Q: The target is a cupin type-2 domain-containing protein from Peptidiphaga gingivicola, possibly a single domain of it: MFPRGDRLPEGTFTGAAYLYPLEDNDLLNAGAVTFEPGARNNWHAHPVAQLLVVTAGEALCKEEGKPAVRVRTGESAYTPAGVRHWHGAVPDAEMTHVAVTLKGPDGPVEWGRPVTDEEYAQAAAEAV

The starting binder is this nanobody: QVQLQESGGGLVQAGGSLRLSCTASGRTSSISYMGWFRQAPGKEREFVATVLWNAPATDYADSVKGRFTISRDNAKNTVYLQMNSLKPEDTAVYYCAAKVFGIYPVRGNYDYWGQGTQVTVSS

Co-folded model of the target and the binder:
């Protein structure tokens, strides 16, 4: 559906991820992000909401304090402002999602620590 | 709304080192990442390095990897480019750039640009 785009630098991902830009304006940023199997971003929070729409494969999405969920092609995940979370591909398949991230006056993304292999494996086991 | 000022350029012999600085002012709380680009005479501007403002993510062009190091001092709103083992092909005007409200540090689509500082590497 989308070009793979450019490889994103390490430091906010475990594994490989790629970005194809879609839109960037005063209100929002949108891009198609492709994760190799098992790849995921670090824990992070957005100052305003983020919507993910899975366009290929299957995602794991994890909010702090809640069980991980699987988000399949054609499904979406919505993360409210300030909620710490991560997302990535399932262990055995590549995943692409469109991420629509709203902008606000309170600054950029708050990046946290990497998701450990143990945390990732637990999320994959519990996700439904 | 964000102003960028580079400094530290100059003339250096091949094999030498320079450190560039870029200080941001204005609405700096909106900065997501900052980077360096360069433009040699008759060539298009090219990416050099970028650093995420609130996490340890960096990226470098292949041509400078291992020789250049980008770093930041958030308290001073300043990004640095340490350039070691300089070669004549590093001769260019170096530009500081900043992205506001970005997510991942990427090689293009920066919002604010400095005026540039000349780096000349003589053989």
């Amino acid at each position: 559906m989308f070009p793979r785009g450019d490889r994103l630098p390490e430091g906010t991902f475990t594994g490989a991820a790629y970005l194809y830009p879609l839109e960037d304006n005063d209100l929002l940023n949108a891009g198609a992000v492709t994760f190799e199997p098992g790849a995921r971003n670090n824990w992070h929070a957005h100052p305003v909401a983020q919507l993910l729409v899975v366009t290929a494969g299957e995602a794991l999405c994890k909010e702090e304090g809640k069980p991980a969920v699987r988000v399949r092609t054609g499904e979406s995940a919505y993360t409210p402002a300030g909620v710490r979370h991560w997302h990535g591909a399932v262990p055995d398949a590549e995943m692409t999602h469109v991420a629509v991230t709203l902008k606000g006056p309170d600054g950029p993304v708050e990046w946290g620590r990497p998701v450990t292999d143990e945390e990732y494996a637990q999320a994959a086991a519990e996700a439904v | 709304q964000v102003q960028l000022q580079e400094s530290g350029g100059g003339l250096v012999q091949a094999g030498g080192s320079l450190r560039l600085s870029c200080t941001a002012s204005g609405r700096t709380s909106s900065i997501s990442y900052m980077g360096w680009f360069r433009q040699a005479p008759g060539k298009e501007r090219e990416f050099v390095a970028t650093v995420l403002w609130n996490a340890p993510a960096t990226d470098y062009a292949d041509s400078v990897k291992g020789r250049f190091t980008i770093s930041r001092d958030n308290a001073k709103n300043t990004v640095y480019l340490q350039m070691n083992s300089l070669k004549p092909e590093d001769t260019a005007v170096y530009y500081c750039a900043a992205k506001v409200f970005g997510i991942y540090p990427v090689r293009g689509n920066y919002d604010y640009w400095g005026q540039g500082t000349q780096v000349t590497v003589s053989s």

Where do they meet?

A: Numbering sequentially along each chain, with no antibody scheme, the site spans the target's loop from L8 to F13, strand residues including D24, N29, T101 and W111, and its loop from K103 to V109. The binder starts out using mainly CDR2 and CDR3. Every structure and binding effect discussed here is computed, not measured.

Q: The first design has N to Q at position 54 in CDR2 and P to S at position 105 in CDR3. The asparagine hydrogen-bonds to the backbone of target V109, and the proline rests on target P9. Would this improve on the parent, our best design so far?

A: No, it is a predicted setback. The glutamine only grazes target P108, the serine hardly reaches target P9, and binder L52 leaves target W111. Both positions lose contact, so either replacement could be responsible.

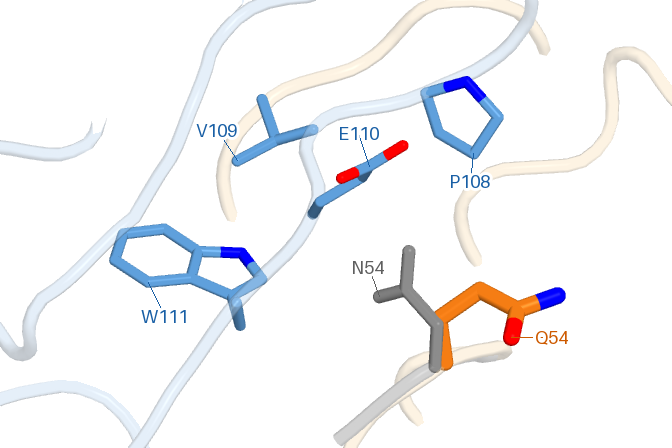
N to Q at position 54, with the old side chain gray, the new one orange, and target P108, V109, E110 and W111 blue. Here and below, any dashes link polar atoms that lie close in one sampled model; the text follows the consensus of the predictions, so the two can differ.

Q: Binder F101 in CDR3 lies against target K103 and G107. Does F to K at position 101 do anything to binding?

A: Yes, it strengthens predicted binding, and this design becomes the parent. The lysine lies along target K103 and P105 and hydrogen-bonds to the backbone of target G104 and P105. That loop probably suits a flexible chain that can both pack and donate hydrogen bonds, which a phenyl ring cannot.

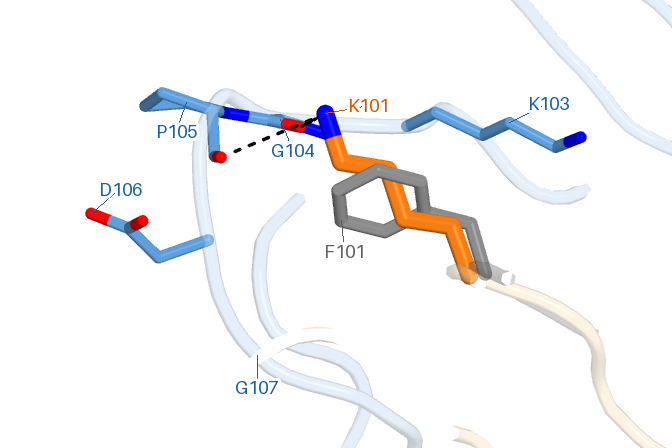
F to K at position 101, beside the target loop from K103 to G107.

Q: Next come N to W at position 54 and G to F at position 102, replacing the asparagine bonded to target V109 and a CDR3 glycine that brushes the same residue. Which way does affinity move?

A: Sharply downward in the prediction. No reliable pose emerges, so there are no new contacts to read. Two bulky rings may crowd the interface, but their effects cannot be separated.

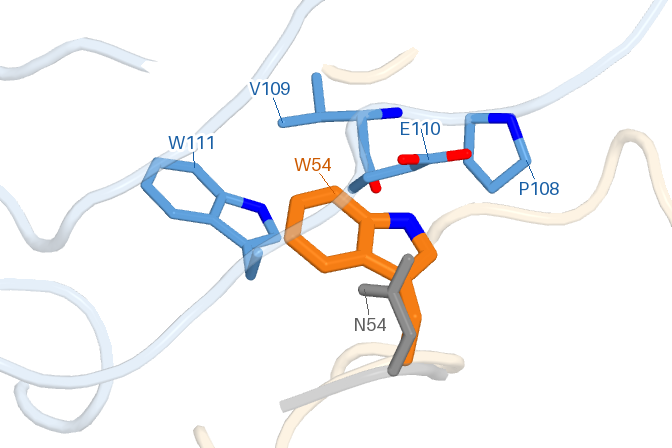
N to W at position 54, laid onto the parent's pose near target P108 to W111.

Q: In CDR1, binder I31 just reaches target P108. Would I to E at position 31 give us a better design?

A: No, a step back is expected. The glutamate skims target D106, G107 and P108. Binder K101 and I103 pick up contacts, while binder L52 comes off target W111. Placing an acid near target D106 may be unfavorable.

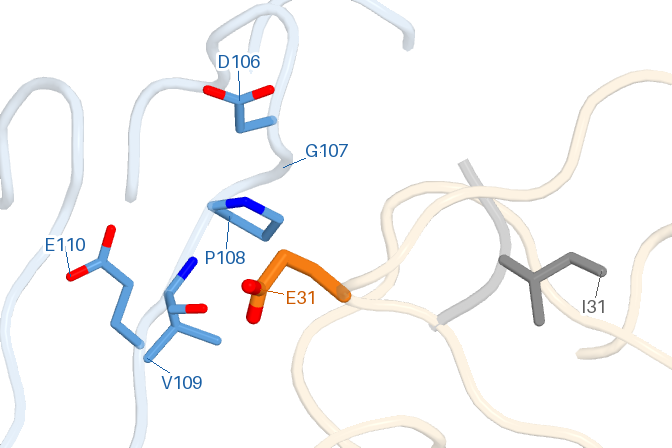
I to E at position 31, with the parent laid onto the new pose near target D106 to E110.

Q: Does G to D at position 102, where the glycine lightly touches target V109, affect binding at all?

A: Yes, it weakens modelled binding. The aspartate hydrogen-bonds to target N29 but sits close to target D24, and binder I103 loses its packing against target N29. Repulsion between the acids plausibly outweighs the new bond.

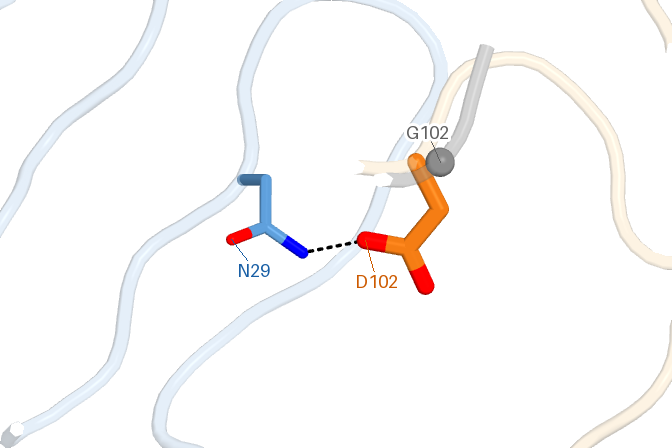
G to D at position 102, with target N29.

Q: Where does affinity go with N to G at position 54, which removes the side chain bonded to the backbone of target V109?

A: Downward, as computed. The glycine makes only faint contact with target W111. The likely cost is losing a polar side chain with nothing in return, perhaps along with a looser CDR2.

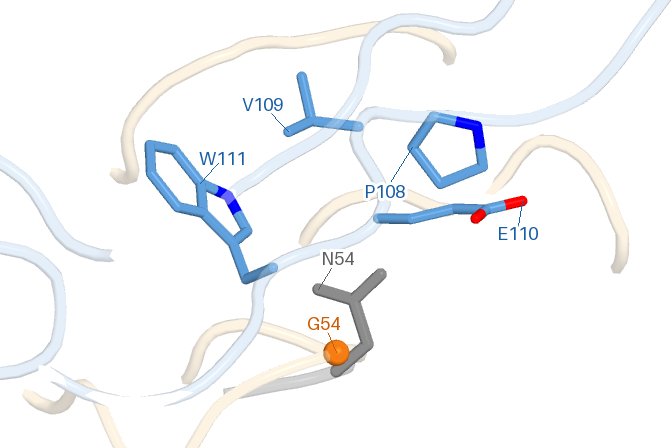
N to G at position 54, near target P108, V109, E110 and W111.

Q: Binder A57 in CDR2 sits against target G11. Would A to M at position 57 improve on the parent?

A: No, it is predicted to do worse. The methionine covers target P9 and G11, and binder Y104 gains target L19 and V33, but binder A55 and Y104 both lose target W111. The longer chain may nudge the binder out of position.

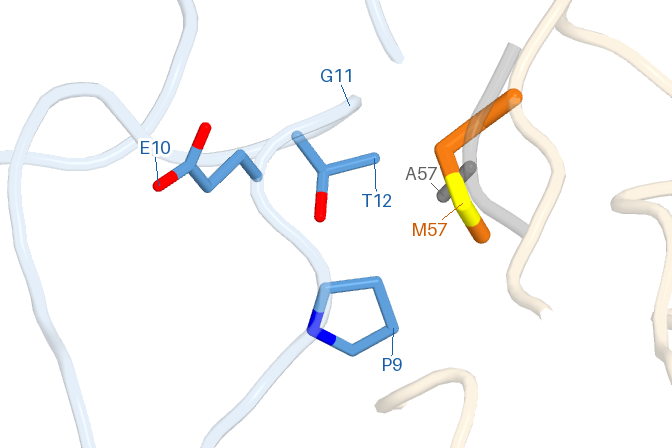
A to M at position 57, beside target P9 to T12.

Q: Take R to H at position 27 with A to E at position 57. The CDR1 arginine has no steady partner, and the alanine meets target G11. Does binding change?

A: Yes, predicted binding weakens greatly, with no dependable pose. A larger, charged residue may fit poorly near target G11 and the acidic E10, though the histidine could also contribute.

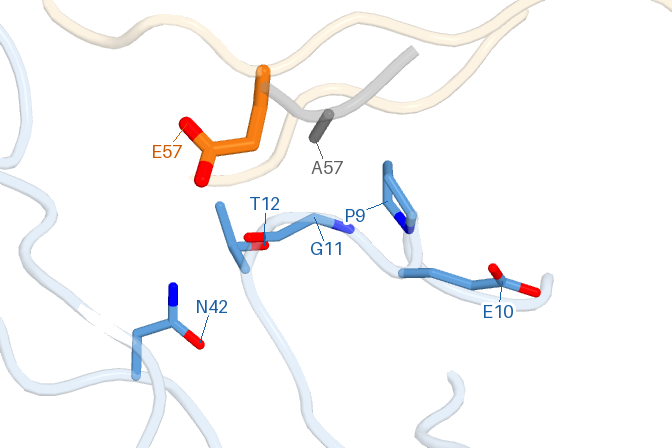
A to E at position 57, with target P9 to T12 and N42.

Q: In CDR3, binder Y104 packs against target L8, F13 and W111, and binder N109 hydrogen-bonds to target D24. Which direction does affinity take with Y to N at position 104 and N to Q at position 109?

A: Steeply downward, by prediction, and the binder cannot be placed with confidence. Taking an aromatic ring off a hydrophobic patch is a plausible cause, but this design does not isolate it.

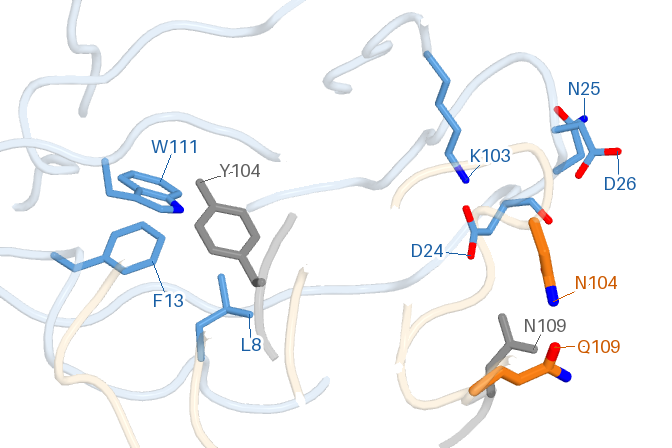
Y to N at position 104 and N to Q at position 109, laid onto the parent's pose near target L8, F13, D24 and W111.

Q: Binder P105 rests on target P9. Would trading the parent for the design with P to L at position 105 help?

A: Yes, it is a predicted improvement, and the leucine is carried forward with binder K101. It still meets target P9. Binder K101 adds a backbone hydrogen bond to target K103, while binder Y104 shifts from target F13 and W111 to L19 and N29. Leucine may keep the hydrophobic contact while letting CDR3 settle without proline's constraint.

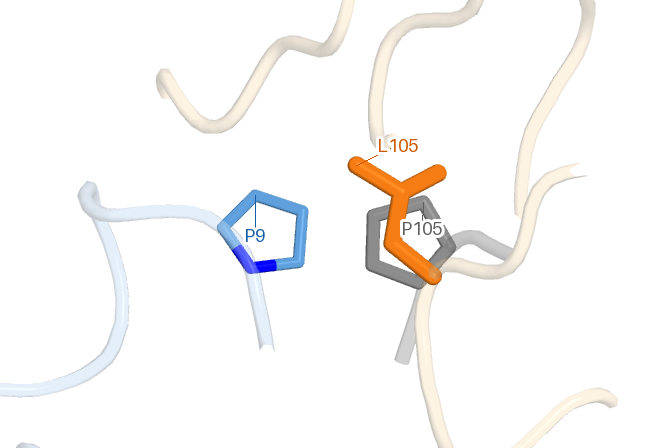
P to L at position 105, against target P9.

Q: Binder K101 now engages target K103, G104 and P105. Does reverting it, K to F at position 101, make any difference?

A: Yes, computed binding weakens. The phenylalanine keeps the backbone bond to target K103 and touches target G107, but the bond to target G104 goes, as does binder L52's contact with target W111. This again suggests that the loop prefers a side chain able to donate hydrogen bonds.

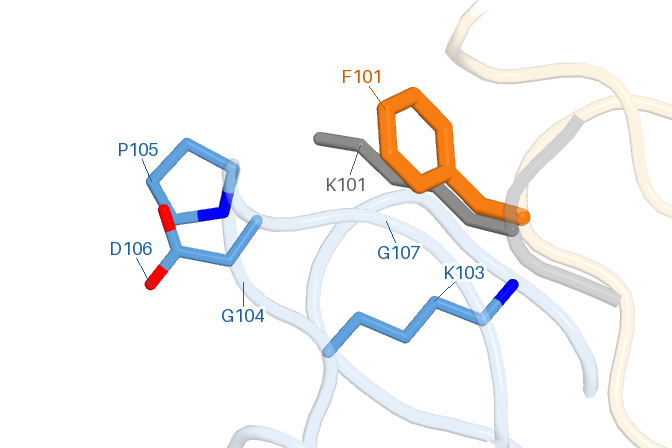
K to F at position 101, beside target K103 to G107.

Q: Now consider N to D at position 54 with I to M at position 103. The asparagine bonds to target V109, and the CDR3 isoleucine contacts target N29, T101 and V109. Which way does affinity go?

A: Upward in the prediction, making this the new parent. The methionine keeps those partners and adds target H46, P108 and W111, whereas the aspartate loses the bond and only grazes target W111. In CDR1, binder R27 forms a salt bridge with target D106 and bonds to the backbone of target P105, and binder S29 bonds to target D106. Binder A55 leaves target W111 and binder K101 loses target G104, but binder K99 no longer lies near the like-charged target K103. Methionine's reach is an attractive explanation, though neither replacement can be credited alone.

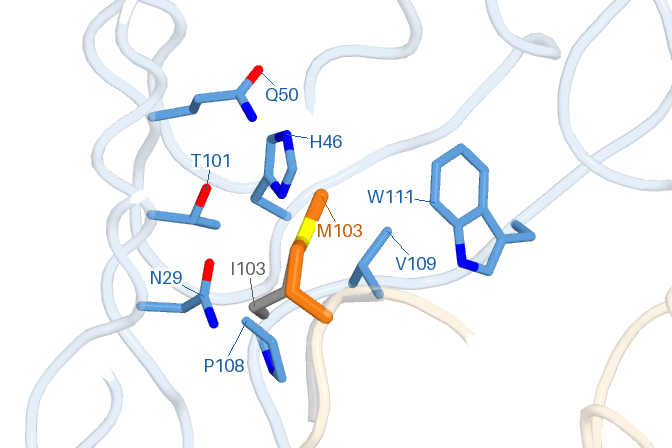
I to M at position 103, among target N29, H46, Q50, T101, P108, V109 and W111.

Q: In this parent, binder Y104 lies against target L8, F13, L19 and V33. Would Y to I at position 104 be an upgrade?

A: No, it is a large predicted setback, leaving no trustworthy pose. Isoleucine is hydrophobic too, so the patch probably needs something more from tyrosine, such as its broad, flat ring.

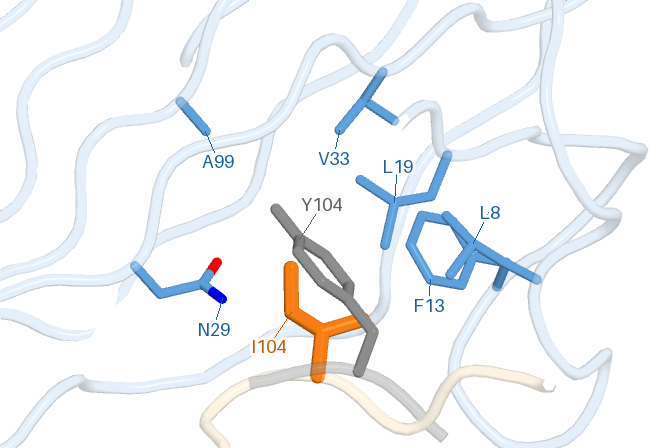
Y to I at position 104, among target L8, F13, L19, N29, V33 and A99.

Q: Binder T58 in CDR2 only skims target P9 and E10. Does T to Y at position 58 do anything?

A: Not really. It is predicted to be about neutral, and the parent stays. The tyrosine touches the same residues just as lightly, suggesting that this position lies at the rim.

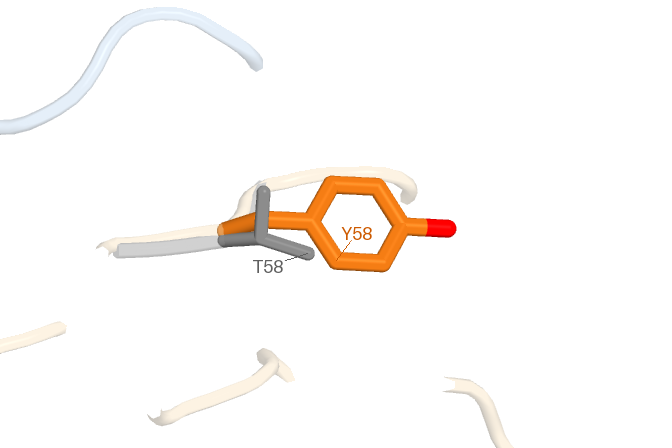
T to Y at position 58, with no target residue close enough to draw.

Q: Binder A57 still sits on target G11. How does affinity move with A to M at position 57 in the current parent?

A: Far downward, as modelled. The methionine contacts target G11 and T12, and binder M103 gains a backbone bond to target W111, but binder N109 loses its bond to target D24. Extra bulk here seems again to disturb contacts elsewhere.

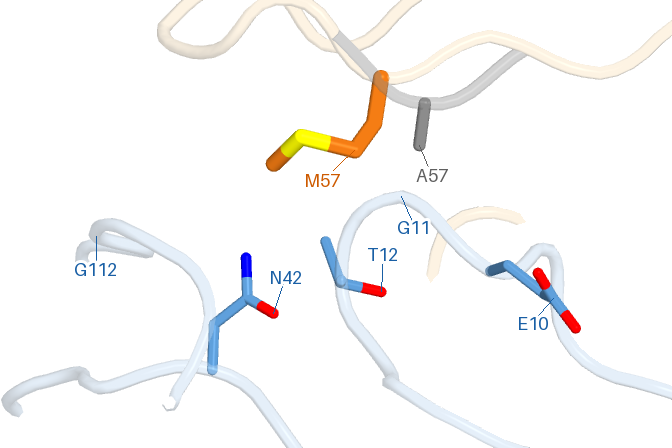
A to M at position 57, near target E10, G11, T12, N42 and G112.

Q: Binder D54 grazes target W111, and binder L105 presses on target P9. Would D to Q at position 54 with L to V at position 105 beat the parent?

A: No, it is expected to be much worse. The glutamine brushes target V109 and W111, and the valine stays on target P9. Binder A55 and K101 regain earlier contacts, but binder R27 and S29 lose their bonds to the target loop, and binder K99 is near target K103 again. Those polar changes may explain the drop, whichever replacement causes them.

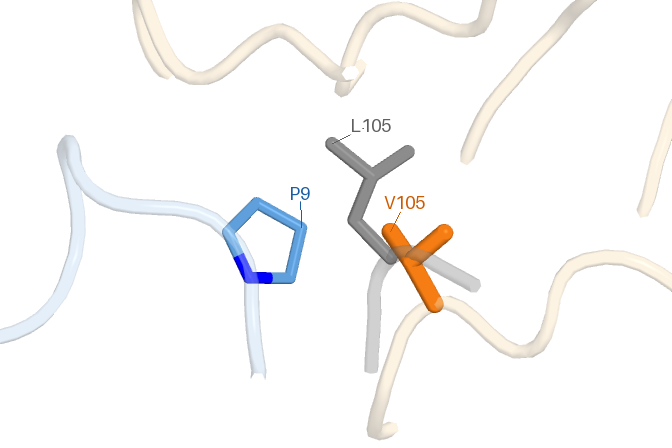
L to V at position 105, against target P9.

Q: Does L to Y at position 105, replacing that same leucine on target P9, alter binding?

A: Yes, it weakens it in the prediction. The tyrosine still meets target P9, as binder A57 now does, but binder D59 loses that contact and binder N109 loses target D24. The ring may be too large to fit without displacing its neighbors.

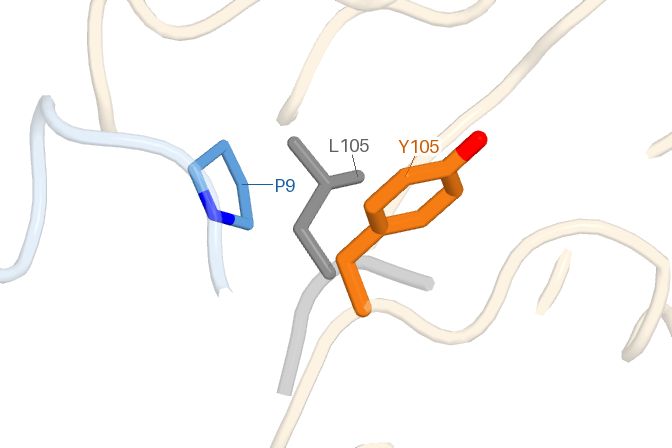
L to Y at position 105, against target P9.

Q: Which design comes out best overall?

A: The one carrying N to D at position 54, F to K at position 101, I to M at position 103 and P to L at position 105. It is predicted to bind far better than the start, with a confidently modelled interface. Its sequence is: QVQLQESGGGLVQAGGSLRLSCTASGRTSSISYMGWFRQAPGKEREFVATVLWDAPATDYADSVKGRFTISRDNAKNTVYLQMNSLKPEDTAVYYCAAKVKGMYLVRGNYDYWGQGTQVTVSS

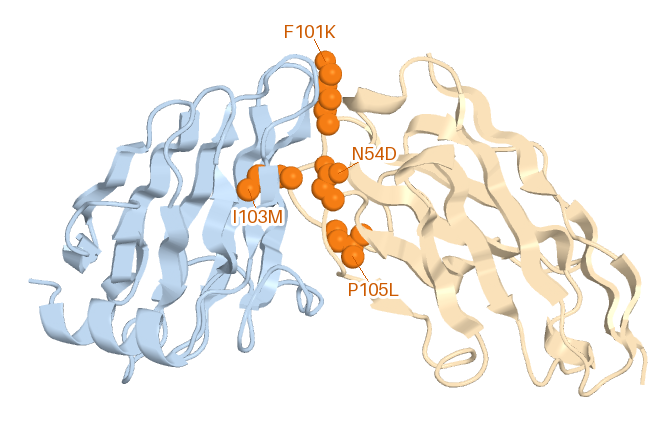
The final complex, with the target pale blue, the binder pale orange, and side chains that differ from the start as orange spheres.

Q: So what does this target want from a binder?

A: The predictions favor an interface carried by CDR3: lysine at position 101 to hydrogen-bond with the target's loop backbone, tyrosine at 104 to cover the hydrophobic patch, and a medium-sized aliphatic leucine at 105 against target P9. They also favor a long, flexible methionine at 103, though only its pairing with aspartate at 54 is known. Around that core, binder K99 and N109 pair with target D24, and binder R27 and S29 with target D106.

They favor keeping binder position 57 small against target G11, while position 58 tolerates tyrosine without benefit. They disfavor acids at binder positions 31 and 102, glycine at 54, phenylalanine at 101, a bulky ring at 105, and losing the ring at 104.